# A nanobody on the helices of a carboxymuconolactone decarboxylase-like protein

The surface this nanobody covers is mostly helix. It lies near the N-terminus of a carboxymuconolactone decarboxylase-like domain-containing protein, where exposed hydrophobic side chains sit among glutamines and charged residues. The structures here are computed rather than measured, so every effect on binding is a prediction.

Target sequence: MHSERFITGQKMLQQVDGKGGDAVIESLQDIAPDFARYLIEFPFGDIYSRPGLDLRSREIATVAALTALGNATPQLKVHIAAARHVGLTQEEIIEVIMQMAVYAGFPAALNGLFAAKEVFATR

Starting nanobody: QVQLQESGGGLVQPGGSLRLSCAASGDISDVDLWGWYRQAPGHQRELVAVKTKGILTDYTESVKGRFTISRDNARKMVYLQMNSLKPEDTAVYYCNARIFPGPDSDGEDIHYWGQGTQVTVSS

Co-folded model of the target and the binder:
């Protein structure tokens, strides 16, 4: 029975990314429809919906992790925008990304800062 | 306010097909999820199918591959195509419109329901 996780996930995704935040996930329906559903259910329905951290803290952790990975720039940009949507300031987002220079080196942090600059410019 | 009215129920033999219709009226611009639920005698109401404003859908496992939820935006209609019907699909089917509360995640969802339409599958 998947429907409750799907509905919870859609609600959480809207809270994190806003109305229509599932558009990127919808683009997978033609080649990987089950994976598109899993991207709603597990990250948002199961993990983000847990009460142990608020959404601001979760987006801080997500931006940090994606910056440090260094190879997920499209997803980092999505989550920089989500971080703003859940209430982080541009300054707070920049601080999170700069901190990753300590743990993932300057190239990962620089790529993260350029990603943030692109997201902030759409404002 | 959203008002919903179902139609298309009836008596059908096992293996047959039915198409349920749900006419929506009022201000539907904020509806986040459209759904079909069903309730058999002696059972709790259960979700059958759900659809976002876009193309994402989910189904209860027992109907997956047999039922299809769809929407006609121009006519303000939601449909449930029901193929390969089985006696266990016998129930009153309800159309549902669900609105997530605003960015405050603590709010309760708003639900609108139709009056229901009876589907009976018997040999």
């Amino acid at each position: 029975m998947h429907s409750e996780r799907f509905i919870t996930g859609q609600k959480m995704l809207q809270q994190v990314d806003g109305k229509g935040g599932d558009a990127v996930i919808e683009s997978l329906q033609d080649i990987a429809p089950d994976f598109a559903r899993y991207l709603i259910e597990f990250p948002f329905g199961d993990i983000y919906s847990r009460p142990g951290l608020d959404l601001r803290s979760r987006e801080i952790a997500t931006v940090a992790a994606l910056t440090a990975l260094g190879n997920a720039t499209p997803q980092l940009k999505v989550h920089i925008a989500a971080a703003r949507h859940v209430g982080l300031t541009q300054e707070e987002i920049i601080e999170v990304i700069m901190q990753m220079a300590v743990y993932a080196g300057f190239p990962a942090a620089l790529n993260g800062l350029f990603a943030a600059k692109e997201v902030f410019a759409t404002r | 306010q959203v008002q919903l009215q179902e139609s298309g129920g009836g008596l059908v033999q096992p293996g047959g097909s039915l198409r349920l219709s749900c006419a929506a009226s009022g201000d539907i611009s904020d509806v986040d999820l459209w759904g079909w639920y069903r309730q058999a005698p002696g059972h709790q109401r259960e979700l059958v199918a759900v659809k976002t404003k876009g193309i994402l859908t989910d189904y209860t496992e027992s109907v997956k591959g047999r039922f299809t939820i769809s929407r006609d935006n121009a006519r303000k209609m939601v449909y449930l195509q029901m193929n390969s019907l089985k006696p266990e699909d016998t129930a009153v089917y309800y159309c549902n419109a669900r609105i997530f509360p605003g960015p405050d995640s603590d709010g309760e969802d708003i639900h609108y329901w139709g009056q229901g339409t009876q589907v009976t599958v018997s040999s």

Numbering runs sequentially along each chain, with no antibody scheme applied. Mutations are always in the binder, and each mutant is compared with the parent, the best design so far. At the start, the binder's CDR2 loop lies over target F6, E26 and Q29, CDR3 follows target I7, Q10, K11 and Q14, and CDR1 reaches target I7 and K19.

## CDR2 over F6

What does K53S/D58S do? Binder K53 has no steady contact. Its CDR2 neighbor D58 packs against target H2 and F6, hydrogen-bonds to the S3 backbone and forms a salt bridge with R37, while sitting close to E41.

The mutant is a better predicted binder and becomes the parent. Binder S58 retains only the F6 contact, S53 stays clear of the target, and framework T60 gains a backbone hydrogen bond to target S3. Relieving repulsion from target E41 may outweigh the lost salt bridge, though the two mutations cannot be separated.

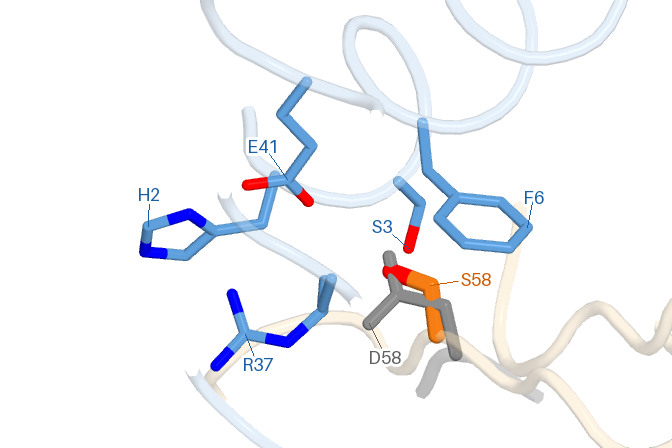
D58S near target F6, R37 and E41, with the old side chain in gray, the new one in orange and target residues in blue. These views use one predicted model apiece and draw its polar contacts as dashes; the text follows the consensus of the predictions, so the two can differ.

How does L56V/P103L fare? In CDR2, L56 rests against target F6, D22, E26, Q29 and I40, while P103 in CDR3 makes no lasting contact.

The predicted effect is strongly negative, and the binder has no reliable placement. Shortening a well-packed leucine or freeing a proline-stiffened loop could each be responsible.

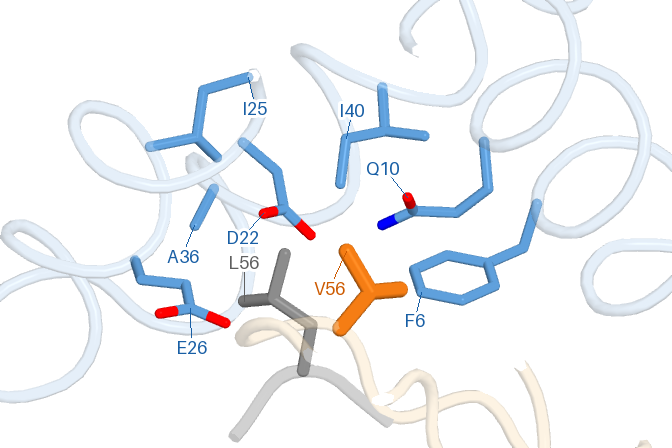
L56V overlaid on the parent's pose, among target F6, D22, E26 and I40.

## The loops around I7 and Q29

What about L33K/I55A/S58D/F100Y? Binder L33 covers target I7, and binder I55 lies against target E26 and Q29, with a backbone hydrogen bond to E26. Binder S58 touches target F6, and binder F100 spans target Q10, K11 and Q14.

This combination is computed to be very unfavorable, with no trustworthy pose. A charge beside target I7 and the return of aspartate at binder position 58 are plausible costs, but neither is isolated.

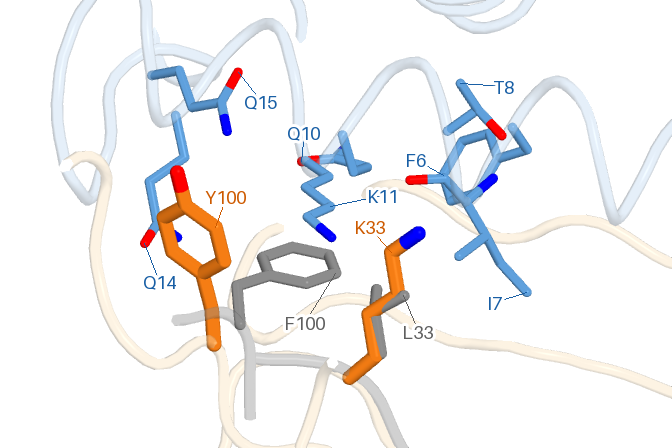
F100Y and L33K overlaid on the parent's pose, near target I7, Q10, K11 and Q14.

What happens with D32Y/L33E/V50L/I55Y? Binder D32 hydrogen-bonds to target Q14 and pairs with the charge of K19. Binder L33 meets target I7, binder V50 meets target F6 and I7, and binder I55 sits on target E26 and Q29.

The result is a much poorer predicted binder whose position is uncertain. It gives up a salt bridge, puts a charge at a hydrophobic contact and enlarges CDR2 side chains, any of which might hurt.

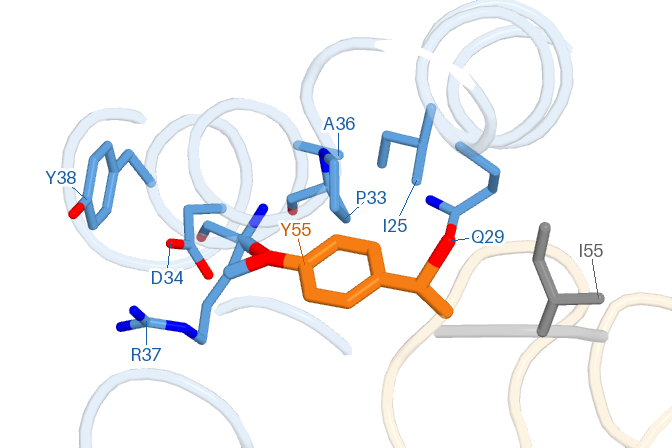
I55Y near target I25, Q29, A36 and R37.

Where does I55G/F100L lead? It replaces the binder isoleucine on target E26 and Q29, and the phenylalanine on target Q10, K11 and Q14.

The predicted effect is large and negative, again without a dependable pose. Leucine may cover the helix less well than a flat ring, although the glycine could also contribute.

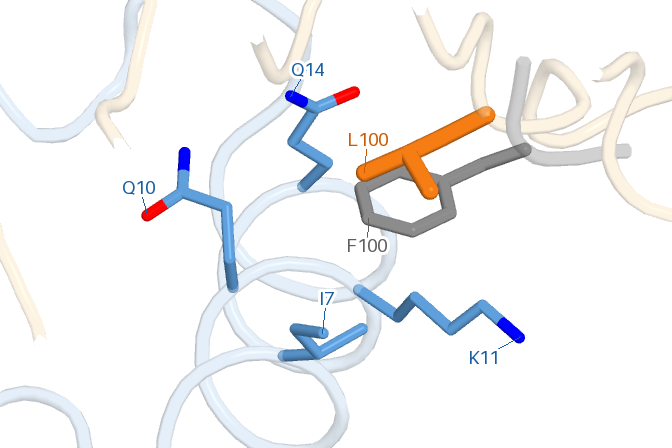
F100L beside target I7, Q10, K11 and Q14.

## The patch between F6 and I40

And I55G/L56V? Binder I55 contacts target E26 and Q29, and binder L56 reaches those residues along with target F6, D22 and I40.

The pair is computed to be favorable and is carried forward. Binder G55 only grazes target Q29, while binder V56 settles against target F6, Q29, A36, R37 and I40. Binder V50 loses target I7, and binder Y59 and T60 lose their backbone hydrogen bonds to target S3.

Each mutation appeared earlier in a much poorer mutant, so context matters. Glycine's flexibility may let the compact valine seat against this largely hydrophobic patch.

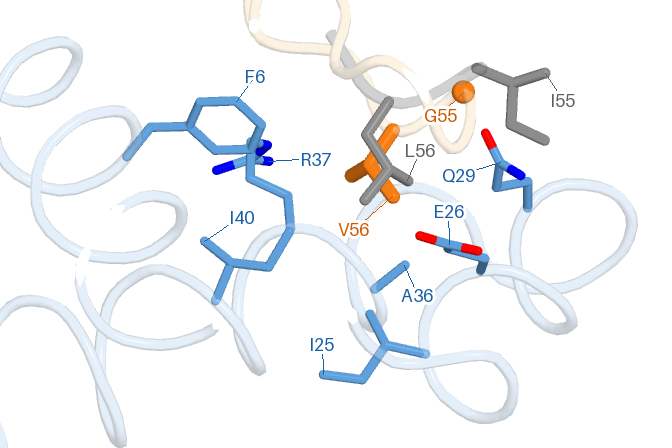
L56V and I55G among target F6, Q29, A36, R37 and I40.

What comes of V56S/Y59D/F100L/P101R? Binder V56 occupies that patch, and binder Y59 brushes target H2. In CDR3, F100 now covers target I7 as well as Q10, K11 and Q14, and binder P101 leans on target K11.

This is a far poorer predicted binder, and no convincing pose emerges. A polar serine on the patch and the loss of the phenylalanine ring are likely suspects, though neither is tested alone.

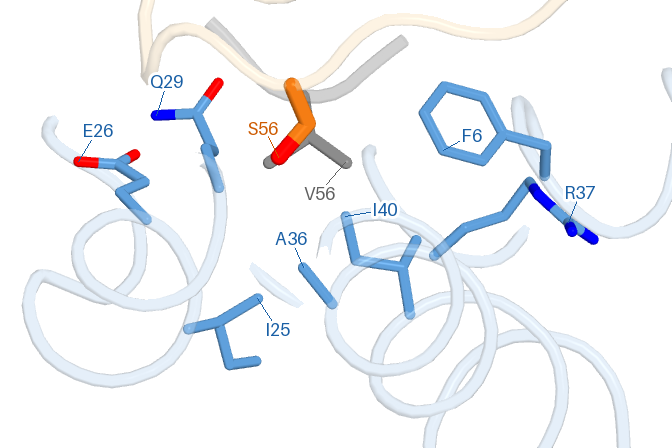
V56S overlaid on the parent's pose, near target F6, A36 and I40.

What is the effect of L33V/P103L? Binder L33 packs against target I7, whereas binder P103 has no consistent partner.

The pair is computed to be highly unfavorable, leaving the binding pose unresolved. The parent's contacts do not explain so large a drop.

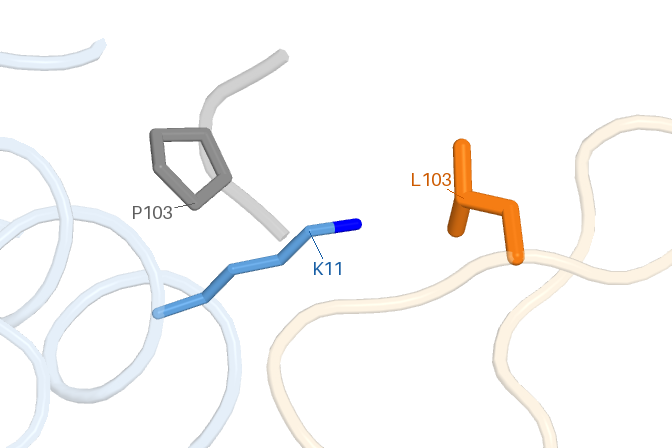
P103L overlaid on the parent's pose, near target K11.

How about V56L/T57P? Binder V56 touches target F6, Q29, A36, R37 and I40, while binder T57 only skims target F6 and R37.

The predicted effect is negative. Binder L56 keeps the patch except for target R37, binder P57 remains marginal, and binder V50 regains target I7. Leucine may fit less neatly beside the glycine, or proline may constrain the backbone awkwardly.

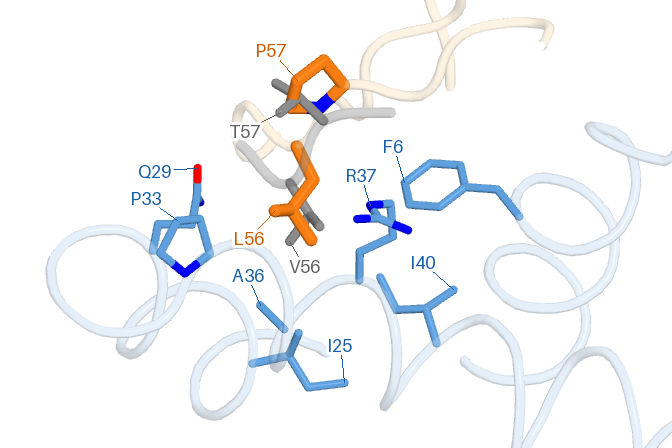
V56L and T57P near target F6, Q29, A36, R37 and I40.

## CDR3 along K11 and Q15

What does CDR3 do with R98L/P101R/P103L/G107E? Binder R98 lies against target I7 and binder P101 against target K11. Binder P103 and G107 make no steady contact.

This mutant is a better predicted binder and takes over as parent. Binder R101 makes a backbone hydrogen bond to target K11, binder L103 packs on target K11, M12 and Q15, and binder D109 adds packing on target K11. Binder L98 scarcely reaches target I7, and binder E107 has no steady partner.

Replacing both prolines may let the loop lay its leucine on the methionine and the nonpolar stems of its neighbors. P103L accompanied large losses before, so the credit belongs to the combination.

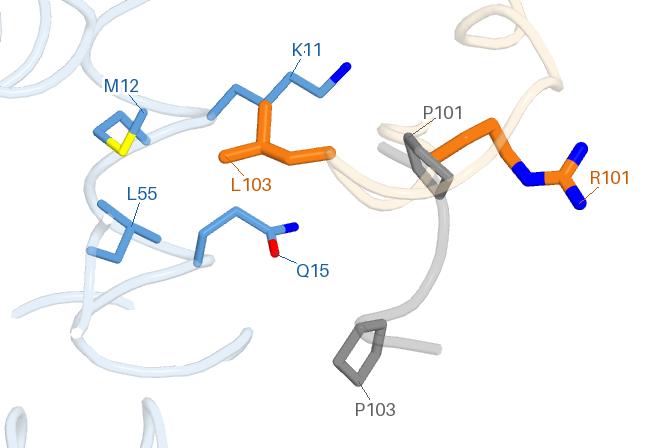
P103L and P101R near target K11, M12 and Q15, with the old binder overlaid on the new pose.

What follows from F100W/G102W? Binder F100 covers target I7, Q10, K11 and Q14, and binder G102 lightly touches target Q15.

The predicted effect is sharply negative. Binder W100 keeps the same partners and W102 reaches target Q14, Q15 and K19, but binder L103 comes off target K11 and M12. The bulky rings may displace a more valuable contact than they supply.

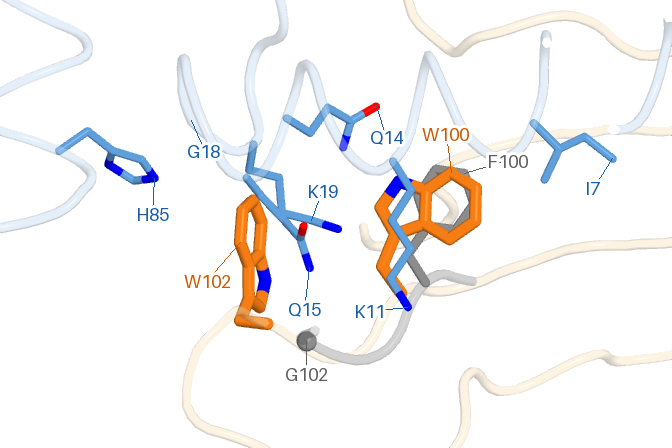
F100W and G102W near target I7, K11, Q14, Q15 and K19.

## The rim at K19

How does D30Y/G55D compare? In CDR1, D30 packs against target K19 and makes a backbone hydrogen bond to it. Binder G55 just reaches target Q29.

The mutant is a poorer predicted binder. Binder Y30 hardly touches target K19, and binder D55 stays marginal at target Q29. Binder V56 regains target R37, a contact missing in this parent. The lost hydrogen bond or a new acid near target E26 could explain the decline.

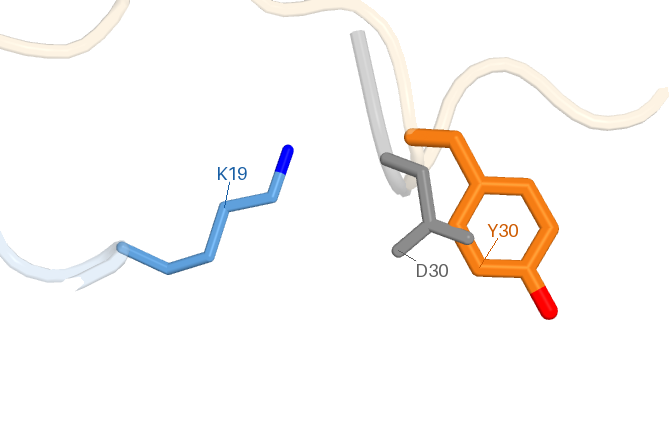
D30Y beside target K19.

And D30G/L33V? These replace the binder's aspartate on target K19 and its leucine on target I7.

Predicted binding is essentially unchanged, and the parent stays. Binder G30 preserves the backbone hydrogen bond to target K19, suggesting that this side chain is dispensable. Binder V33 leaves target I7 and grazes Q10, while binder D32 gains packing on target Q14, perhaps compensating.

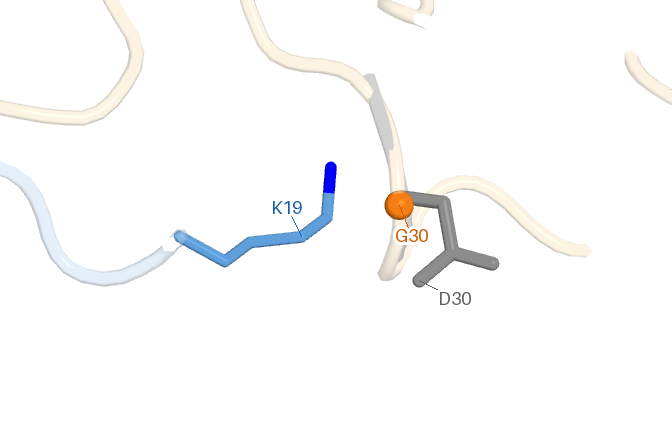
D30G beside target K19.

## CDR2 beside E26, Q29 and R37

What does G55T/R101Y bring? Binder G55 makes only glancing contact with target Q29, and binder R101 has its backbone hydrogen bond to target K11.

The change is computed to be unfavorable. Binder T55 hydrogen-bonds to target E26 and Q29, and binder V56 trades target Q29 for R37. However, binder Y101 has no steady contact, L103 loses target K11, and D30 loses its hydrogen bond to target K19. Those losses seem to outweigh the new polar contacts.

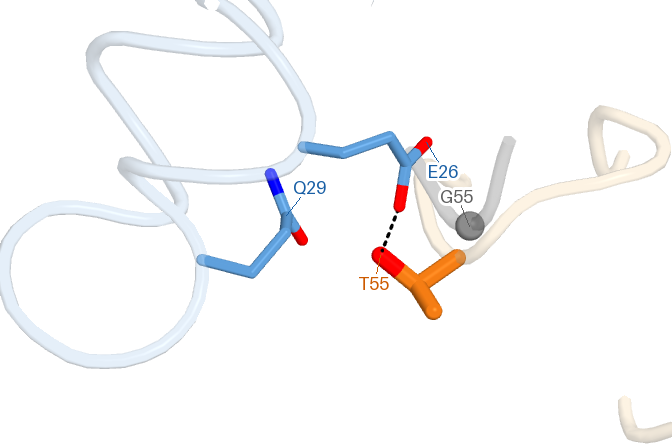
G55T beside target E26 and Q29.

How does G55R/T57S/S58I/L103I turn out? Binder G55 and T57 skim target Q29, with T57 also near target F6 and R37. Binder S58 touches target F6, and binder L103 covers target K11, M12 and Q15.

It is a much poorer predicted binder, despite added contacts. Binder R55 forms a salt bridge and a backbone hydrogen bond with target E26, and I58 adds target R37. Binder I103 keeps the leucine's partners and gains a backbone hydrogen bond to target Q15, while S57 stays peripheral. But binder V56 loses target A36 and I40, suggesting that larger neighbors pull it off its patch.

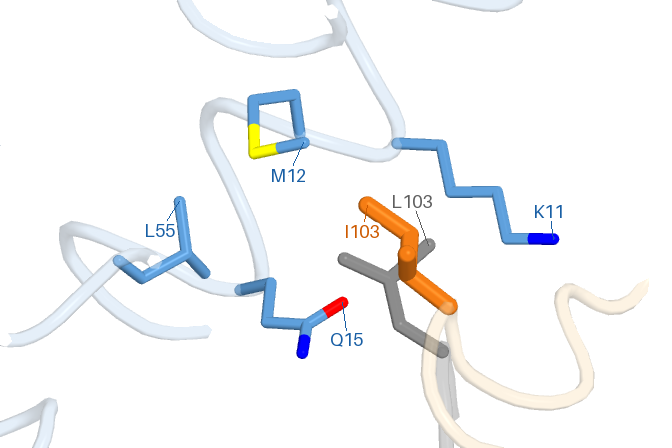
L103I near target K11, M12 and Q15.

What about G55A/S58G? Binder G55 brushes target Q29, and binder S58 rests on target F6.

The predicted effect is negative. Binder A55 packs on target Q29 and makes a backbone hydrogen bond to E26, while binder G58 barely reaches target F6 and R37. Binder L47 gains target I7, and T52 hydrogen-bonds to target E26. Meanwhile binder V56 loses target A36, L103 loses target K11, and D30 loses its hydrogen bond to target K19. Even these small changes appear to shift the whole binder.

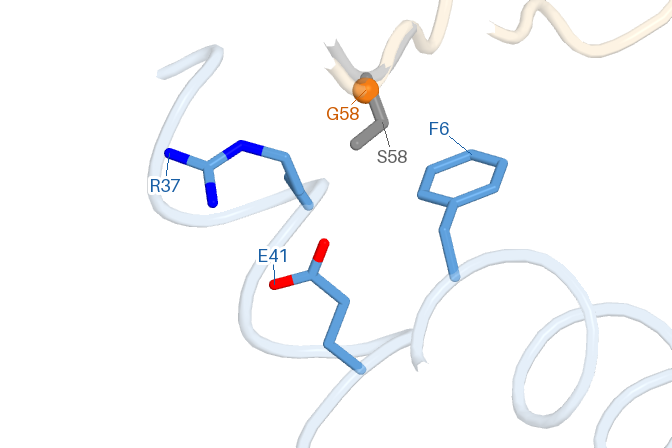
S58G near target F6, R37 and E41.

## The whole interface

The best design carries K53S/I55G/L56V/D58S/R98L/P101R/P103L/G107E. It is a far better predicted binder than the starting nanobody, although confidence in its modeled interface is only moderate.

Final nanobody: QVQLQESGGGLVQPGGSLRLSCAASGDISDVDLWGWYRQAPGHQRELVAVKTSGGVTSYTESVKGRFTISRDNARKMVYLQMNSLKPEDTAVYYCNALIFRGLDSDEEDIHYWGQGTQVTVSS

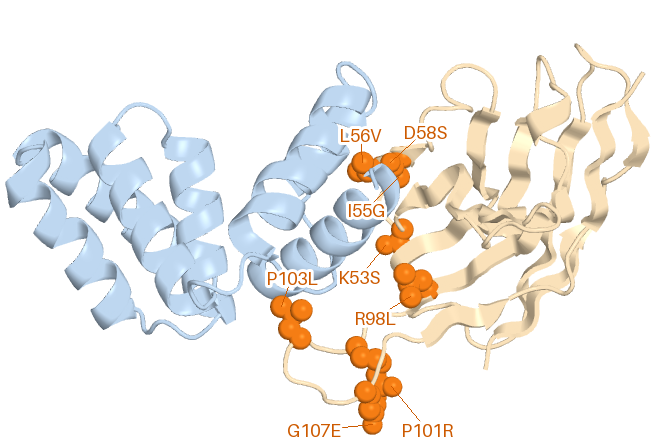
The final complex, with the target in pale blue, the binder in pale orange and the mutated side chains as orange spheres.

What does this target want? Because the mutations came in groups, the preferences for single positions are inferences. Around target F6, A36 and I40, the predictions favor a compact hydrophobic residue, binder V56, with glycine at 55 and a small, neutral serine at 58. Binder V50 and T52 complete the cover over target F6.

Along target I7 to Q15, they favor binder F100, whose replacement always accompanies a large predicted loss. They also favor R101 with L103, in a loop arranged so that the leucine reaches target K11 and M12. The binder's acidic D32 and D109 pair with target K19 and K11, while position 30 appears to contribute mainly through its backbone.

The predictions argue against charges at binder position 33, extra bulk at 100 and 102, and larger residues at 55 in the final CDR2. On this surface, new hydrogen bonds or salt bridges to target E26 do not appear to repay disturbed packing at binder V56 or L103.